An aspartate sits on a helix of the target, beside a short loop of glycine, serine and tyrosine, offering its carboxylate as a hydrogen-bond acceptor. The target is an integration host factor-like helix-two turn-helix domain-containing protein, possibly just one domain of it, and the binder is a nanobody. All structures and binding outcomes here are computed predictions, not measurements.

Target: MIPNLTTEQRRANLEKAKAARQRRAAILKGVADGSYSVPDVLNMAGTDDAVARMKVFTLIKAAPGYGFARTQQTMKRLHIAESRRIRGLGANQRAALVEAFS

Starting nanobody: EVQLVESGGGLVQPGGSLRLSCAASGFTFSDYAMSWVRQAPGKGLEWIGRIYLLGSATYNPSLQSLVTISRDNSKNTLYLQMNSLRAEDTATYYCARNSPGDGGELDYWGQGTTVTVSS

Co-folded model of the target and the binder:
Amino acid sequence: MIPNLTTEQRRANLEKAKAARQRRAAILKGVADGSYSVPDVLNMAGTDDAVARMKVFTLIKAAPGYGFARTQQTMKRLHIAESRRIRGLGANQRAALVEAFS
Amino acid sequence: EVQLVESGGGLVQPGGSLRLSCAASGFTFSDYAMSWVRQAPGKGLEWIGRIYLLGSATYNPSLQSLVTISRDNSKNTLYLQMNSLRAEDTATYYCARNSPGDGGELDYWGQGTTVTVSS
């Protein structure tokens, strides 16, 4: 058998995915405990790809006082699809989301 | 020991501006959200706003047009900028540290600095 780079690439990709999941979980814990605001996390996404790929729904639901229903209502009011990730927000949607959490 | 010391209070004319400072020590300032609270004579506590770790802030909607909260983590200092002051803004102003957790309760308070808005 000849070892190939695809096996080593798969291992590296799994570790990168794990690190990204851990990063997002830490950010969401910070939102839930009042360390970060929703606008803070939106700003982080500009330099943090793991954060940029987070669903907006997941971010809003982590905020204190936001359960599933209130998050869904907020997403509808702001015209943001439930599948939308932070990196996919339009400028007007981002501004409206910042305003709602200011 | 956690210490918060407010300064910058005093007498100001209506329509004036004032910047309050809060010097923090005894903890890693940059790891905590911080709040300003005020108490007018004979009234209850009124929450002004909170600044989060990365510098965004949320405000009491009734005060949002008057105030701006900022922080300088390199100086361990929290600020409250107040503009267009009115007599009803006369109060003792406190800085306080937000505890991590649900609700972000205020666990340590300064002694306060008094602002009087009068002609």

Numbering runs sequentially along each chain, not by an antibody scheme. At the start, the binder's CDR2 lies against the target's G34 to S37 loop and that aspartate, D40, while CDR3 reaches target D33. Each variant is made from, and compared with, the best design so far, called the parent sequence.

The first variant changes L to G at position 54 and T to N at position 58, both in CDR2. The leucine rests against target Y36, D40 and M44, and the threonine against target S102. Predicted binding is reduced. No reliable pose emerges, and the effects of the two replacements cannot be separated.

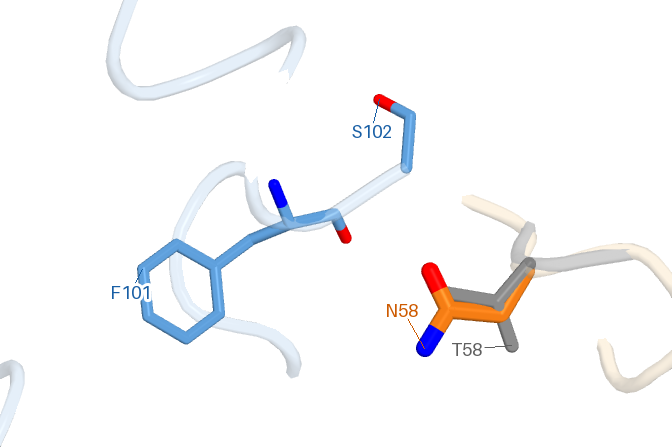
T to N at position 58, overlaid on the parent pose near target F101 and S102, with the old side chain gray, the new one orange and target residues blue. Each close-up shows one of several predicted models, with close polar atoms joined by dashes; the text follows the consensus of the predictions, so the two can differ.

Next come S to L at position 56, T to A at position 58 and, in CDR3, G to R at position 101. Binder S56 hydrogen-bonds to target S37 and D40, T58 meets target S102, and G101 shares a backbone hydrogen bond with target D33. Together the replacements reduce predicted binding. The pose is uncertain, but leucine has no hydroxyl to make serine's side-chain bonds, which may contribute.

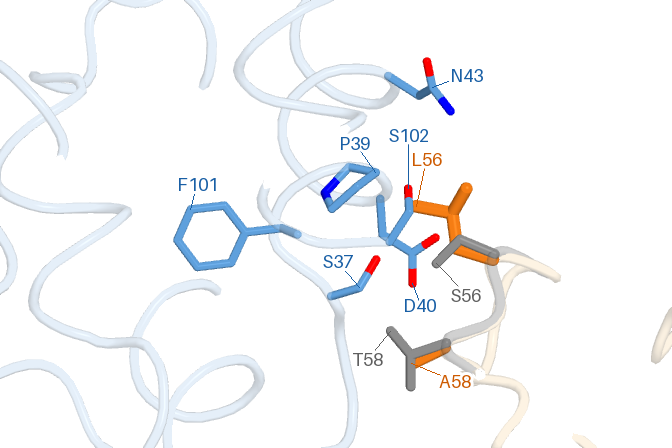
S to L at position 56 and T to A at position 58, overlaid on the parent pose near target S37, D40 and S102.

L to V at position 54, alone, shortens the side chain lying against target Y36, D40 and M44. Predicted binding is reduced, and the binder cannot be placed with confidence. Valine branches close to the backbone and may suit this part of CDR2 poorly.

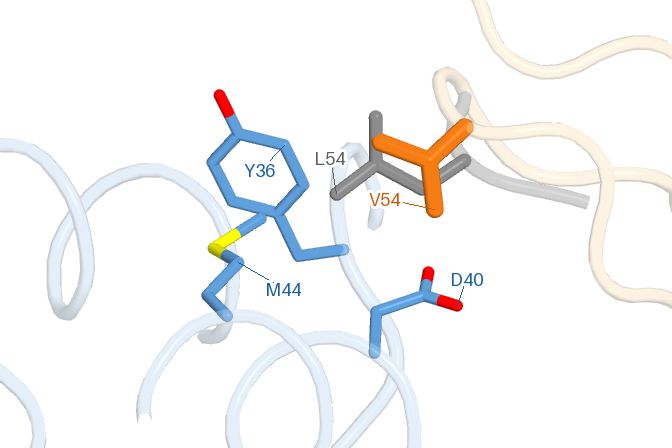
L to V at position 54, with target Y36, D40 and M44.

Another variant combines L to V at position 53, T to N at position 58 and P to K at position 100. Binder L53 lies against target S35 and Y36, with a backbone hydrogen bond to S35. T58 contacts target S102, and P100 in CDR3 grazes target D33. Predicted binding is improved, and this becomes the parent sequence. V53 keeps the leucine's contacts, N58 only brushes target S102, and K100 settles against target D33. A positive lysine beside a negative aspartate is a plausible source of the gain, although no replacement is isolated.

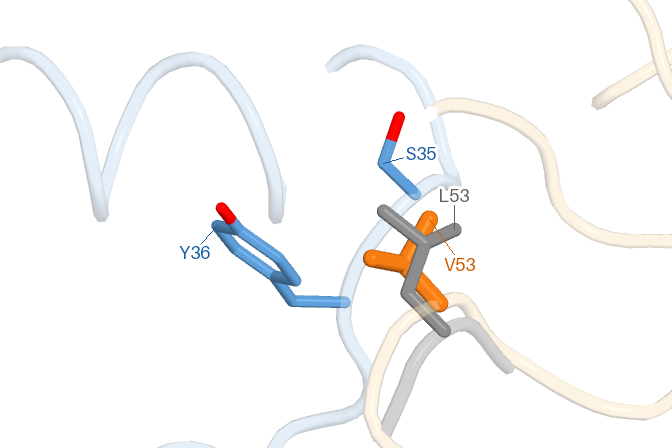
L to V at position 53, with target S35 and Y36.

Y to Q at position 52 arrives with K to H at position 100 and G to I at position 103. The tyrosine, in CDR2, covers target G34 through S37, the lysine meets target D33, and the glycine, in CDR3, skims target P64. Predicted binding is greatly reduced. There is no dependable pose, but losing both a broad ring and a full positive charge could account for this.

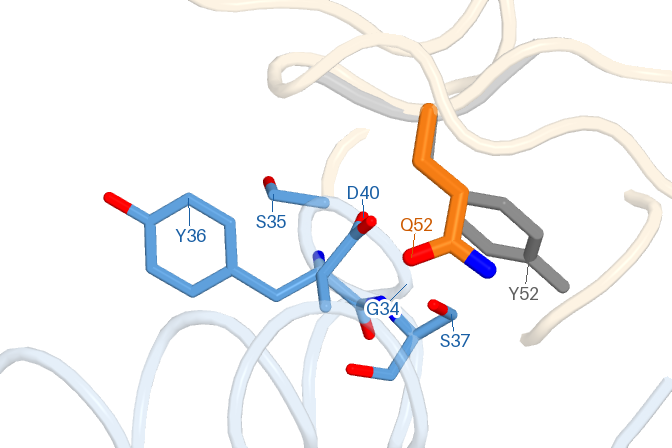
Y to Q at position 52, overlaid on the parent pose beside target G34 through S37 and D40.

V to R at position 53 and K to P at position 100 alter the valine against target S35 and Y36 and the lysine against target D33. The result is a large reduction in predicted binding, with the pose unresolved. Arginine may be too long and polar for a spot that accommodates leucine or valine, and proline gives up the charge.

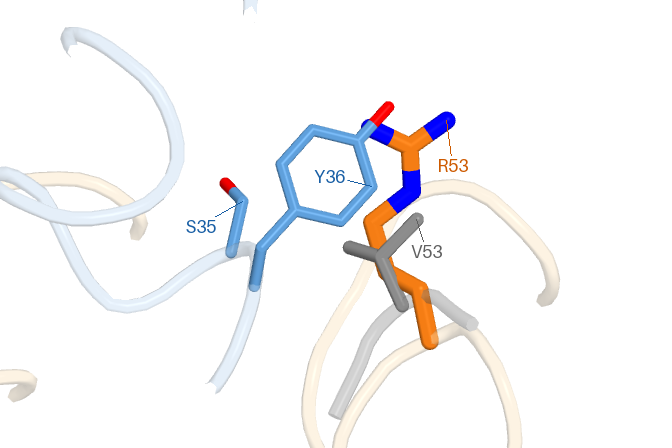
V to R at position 53, with target S35 and Y36.

L to R at position 54 is paired with G to L at position 103. The original leucine contacts target Y36, D40 and M44, while the glycine lightly touches target P64. Predicted binding is sharply reduced. Added bulk might disturb either loop, though without a trustworthy pose the cause stays open.

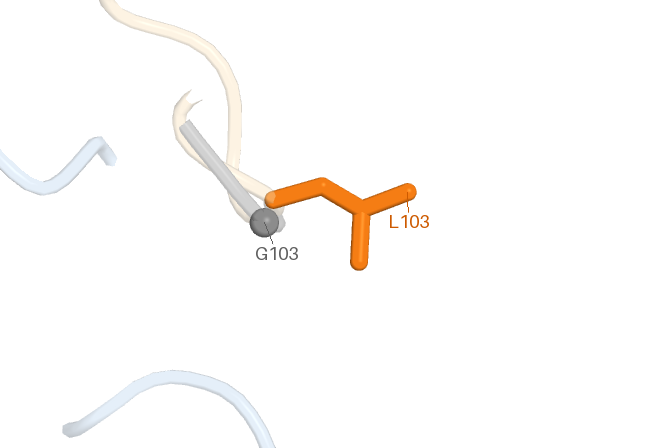
G to L at position 103, overlaid on the parent pose, with no target residue close enough to show.

L to G at position 54 now appears alone, removing the side chain that meets target Y36, D40 and M44. Predicted binding is improved, and the replacement is carried forward. G54 makes a backbone hydrogen bond to target D40, perhaps because glycine's flexibility lets the loop turn an amide toward the carboxylate. The binder now holds both replacements that reduced predicted binding in the first variant. It differs from that variant only by V53 and K100, so the effect of a replacement appears to depend on the surrounding sequence.

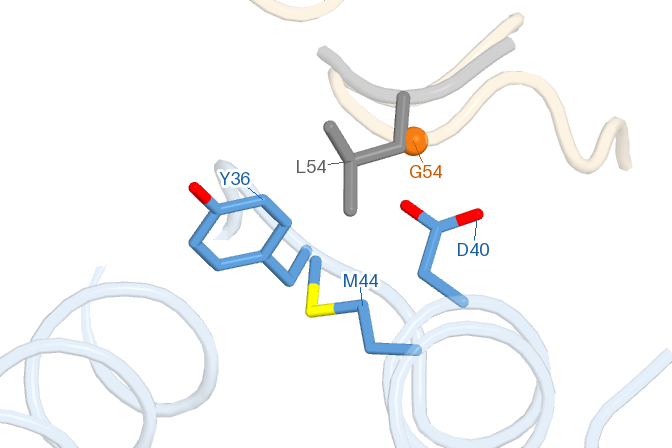
L to G at position 54, with target Y36, D40 and M44.

The following variant has Y to P at position 52, S to G at position 56 and K to H at position 100. The old residues touch, respectively, the target's G34 to S37 loop, its S37 and D40, and its D33. Predicted binding is greatly reduced, and no clear pose is found. Ring, hydroxyl and charge are given up together, so any of these losses could matter.

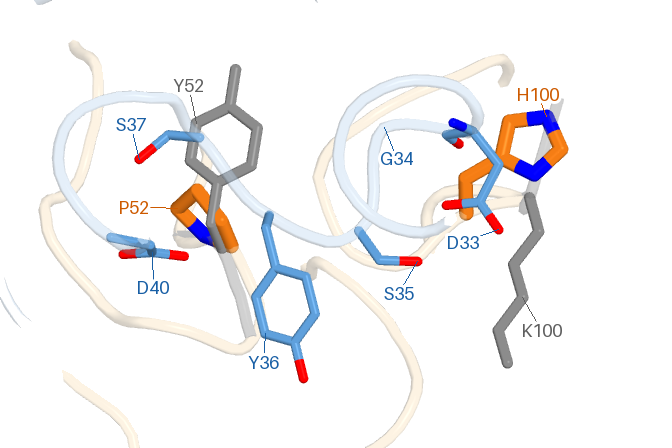
Y to P at position 52 and K to H at position 100, overlaid on the parent pose near target D33 through S37 and D40.

G to Y at position 103 puts a ring on a CDR3 residue that has no persistent target contact in the current parent sequence. This reduces predicted binding. The tyrosine finds no lasting partner either, so contacts do not explain the result.

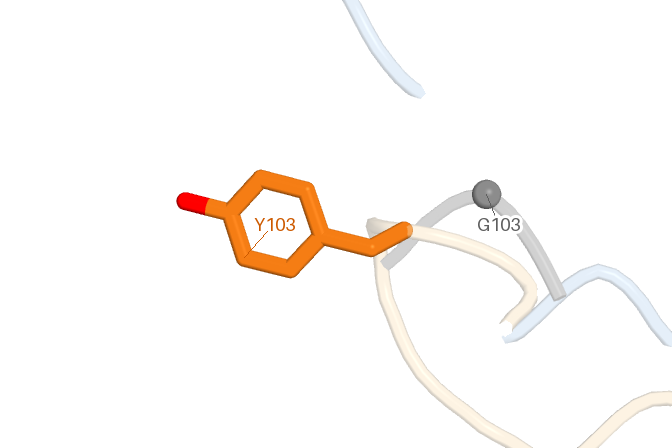
G to Y at position 103, with no target residue close enough to show.

In CDR1, A to P at position 33 changes a residue that just reaches target G34 and S35. Predicted binding is improved, and the proline joins the parent sequence. Binder P33 sits more firmly against target S35. Its ring probably fills a little more space there and may also stiffen the binder's backbone.

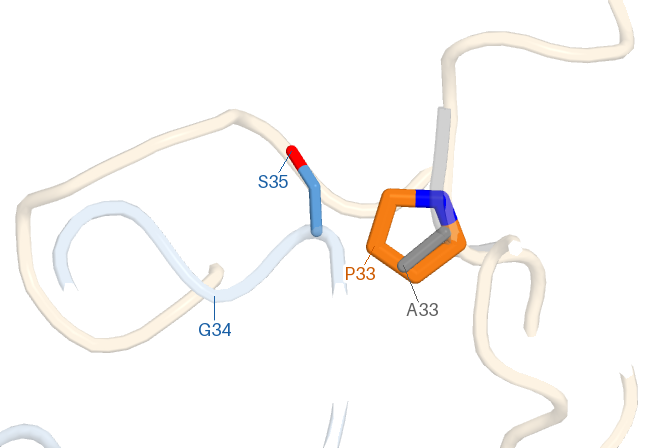
A to P at binder position 33, with target G34 and S35.

P to T at position 33 and Y to K at position 52 replace the proline against target S35 and the tyrosine against target G34, Y36 and S37. Predicted binding is strongly reduced, leaving the pose in doubt. A thin, charged lysine seems a poor substitute for a flat ring along this uncharged loop, though the threonine may share the blame.

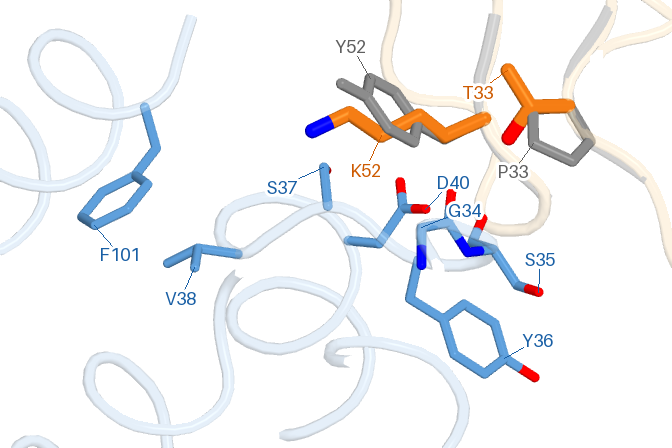
Y to K at position 52 and P to T at position 33, overlaid on the parent pose near target G34 through V38 and D40.

Y to N at position 52 comes with S to R at position 99. The tyrosine spans target G34, Y36 and S37, and the serine, in CDR3, grazes target D33. A large reduction in predicted binding follows, without a reliable pose. Every variant lacking Y52 fares much worse, which suggests that the ring matters, although each also carries other replacements.

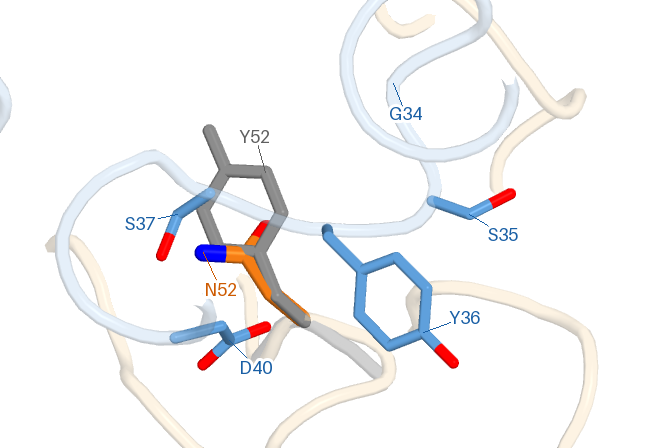
Y to N at position 52, overlaid on the parent pose beside target G34 through S37 and D40.

A to T at position 57, in CDR2, and D to N at position 102, in CDR3, involve residues with no regular target contact. Predicted binding is improved, and both are kept. Neither new residue gains a steady contact, so the interface offers no direct explanation. Removing a negative charge might ease the approach to a site bearing two aspartates, but that is conjecture.

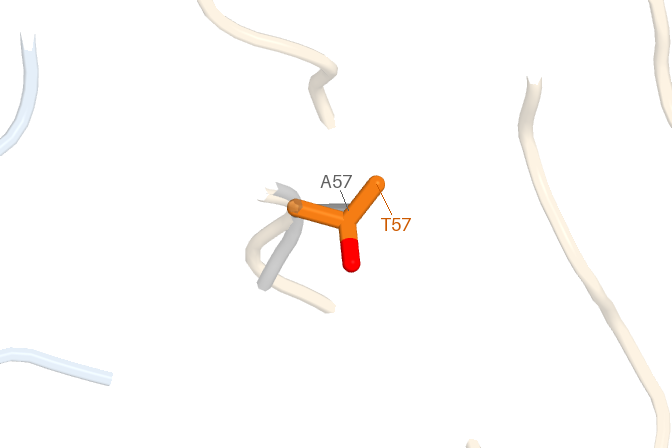
A to T at position 57, with no target residue close enough to show.

A further variant makes G to S at position 54, S to R at position 56 and K to R at position 100. Binder G54 and S56 both hydrogen-bond to target D40, S56 also bonds to target S37, and K100 lies against target D33. Predicted binding is greatly reduced, and the placement is uncertain. Extra positive charge is apparently not enough, and an arginine at position 56 may crowd the backbone away from target D40.

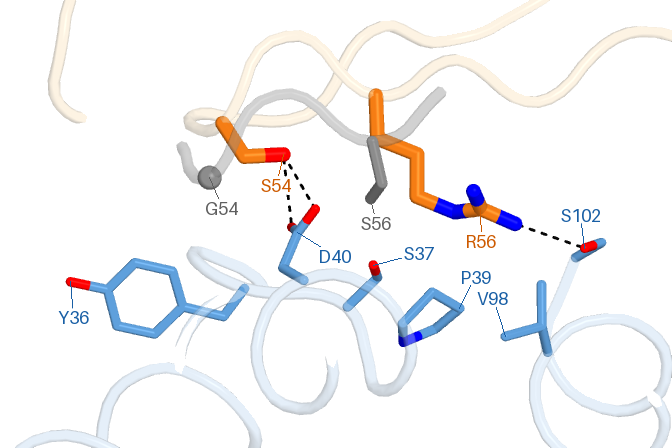
S to R at position 56 and G to S at position 54, with target Y36, S37, P39 and D40.

The same contacts with target D40, S37 and D33 are at stake in G to K at position 54, S to N at position 56 and K to L at position 100. This combination sharply reduces predicted binding and yields no convincing pose. Larger side chains may disrupt the close hydrogen bonding around target D40, while leucine offers target D33 no countercharge.

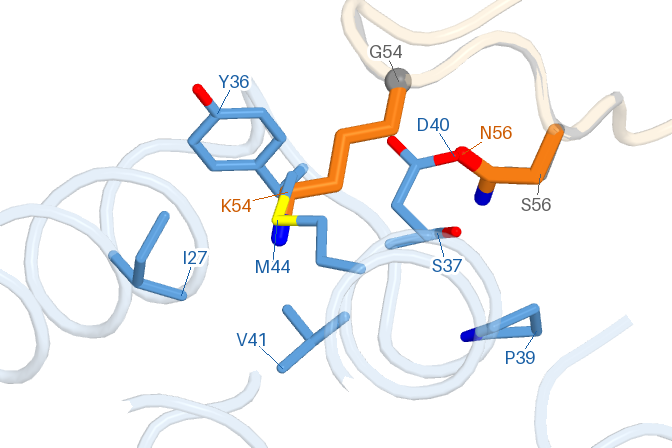
S to N at position 56 and G to K at position 54, overlaid on the parent pose near target Y36, S37, D40 and M44.

S to K at position 99 changes a serine in marginal contact with target D33. Predicted binding is essentially unchanged, and the parent sequence stays. The lysine makes no sustained target contact, so placing a charge near its opposite does not guarantee that they pair.

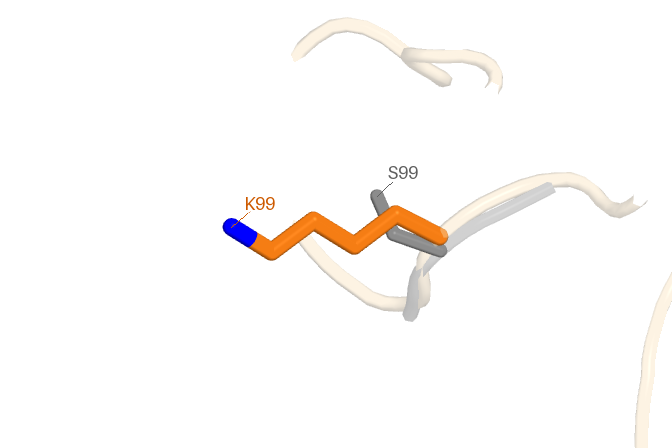
S to K at position 99, with no target residue close enough to show.

The best design carries P33, V53, G54, T57, N58, K100 and N102. Its predicted binding is greatly improved over the start, and its interface is modelled with confidence.

Final nanobody: EVQLVESGGGLVQPGGSLRLSCAASGFTFSDYPMSWVRQAPGKGLEWIGRIYVGGSTNYNPSLQSLVTISRDNSKNTLYLQMNSLRAEDTATYYCARNSKGNGGELDYWGQGTTVTVSS

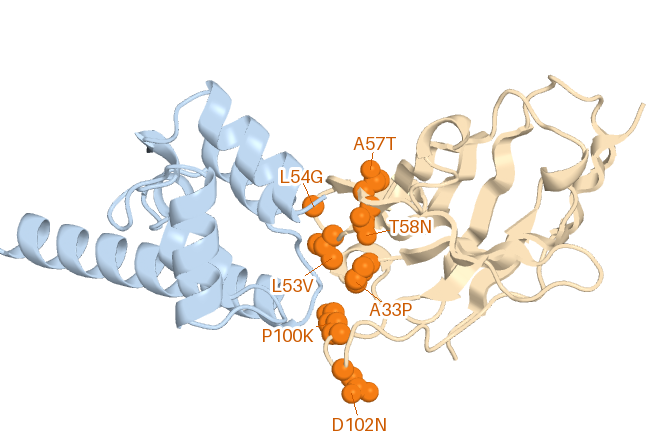
The final complex, with the target pale blue, the binder pale orange and side chains that differ from the start as orange spheres.

For this target, the predictions favor a CDR2 that brings its backbone close to the surface. Small residues serve around target D40, which accepts backbone hydrogen bonds from binder G54, G55 and S56, while the S56 hydroxyl bonds to target S37 and D40. Along the target's G34 to S37 loop, they favor an aromatic Y52, a compact P33 and an aliphatic residue at position 53 whose backbone pairs with target S35. At target D33, they favor binder K100 together with the backbone hydrogen bond from G101. The changes to avoid, judged mostly from combined replacements, are losing the ring at position 52, putting long charged side chains at positions 53, 54 or 56, giving up the lysine at position 100, and adding bulk at position 103.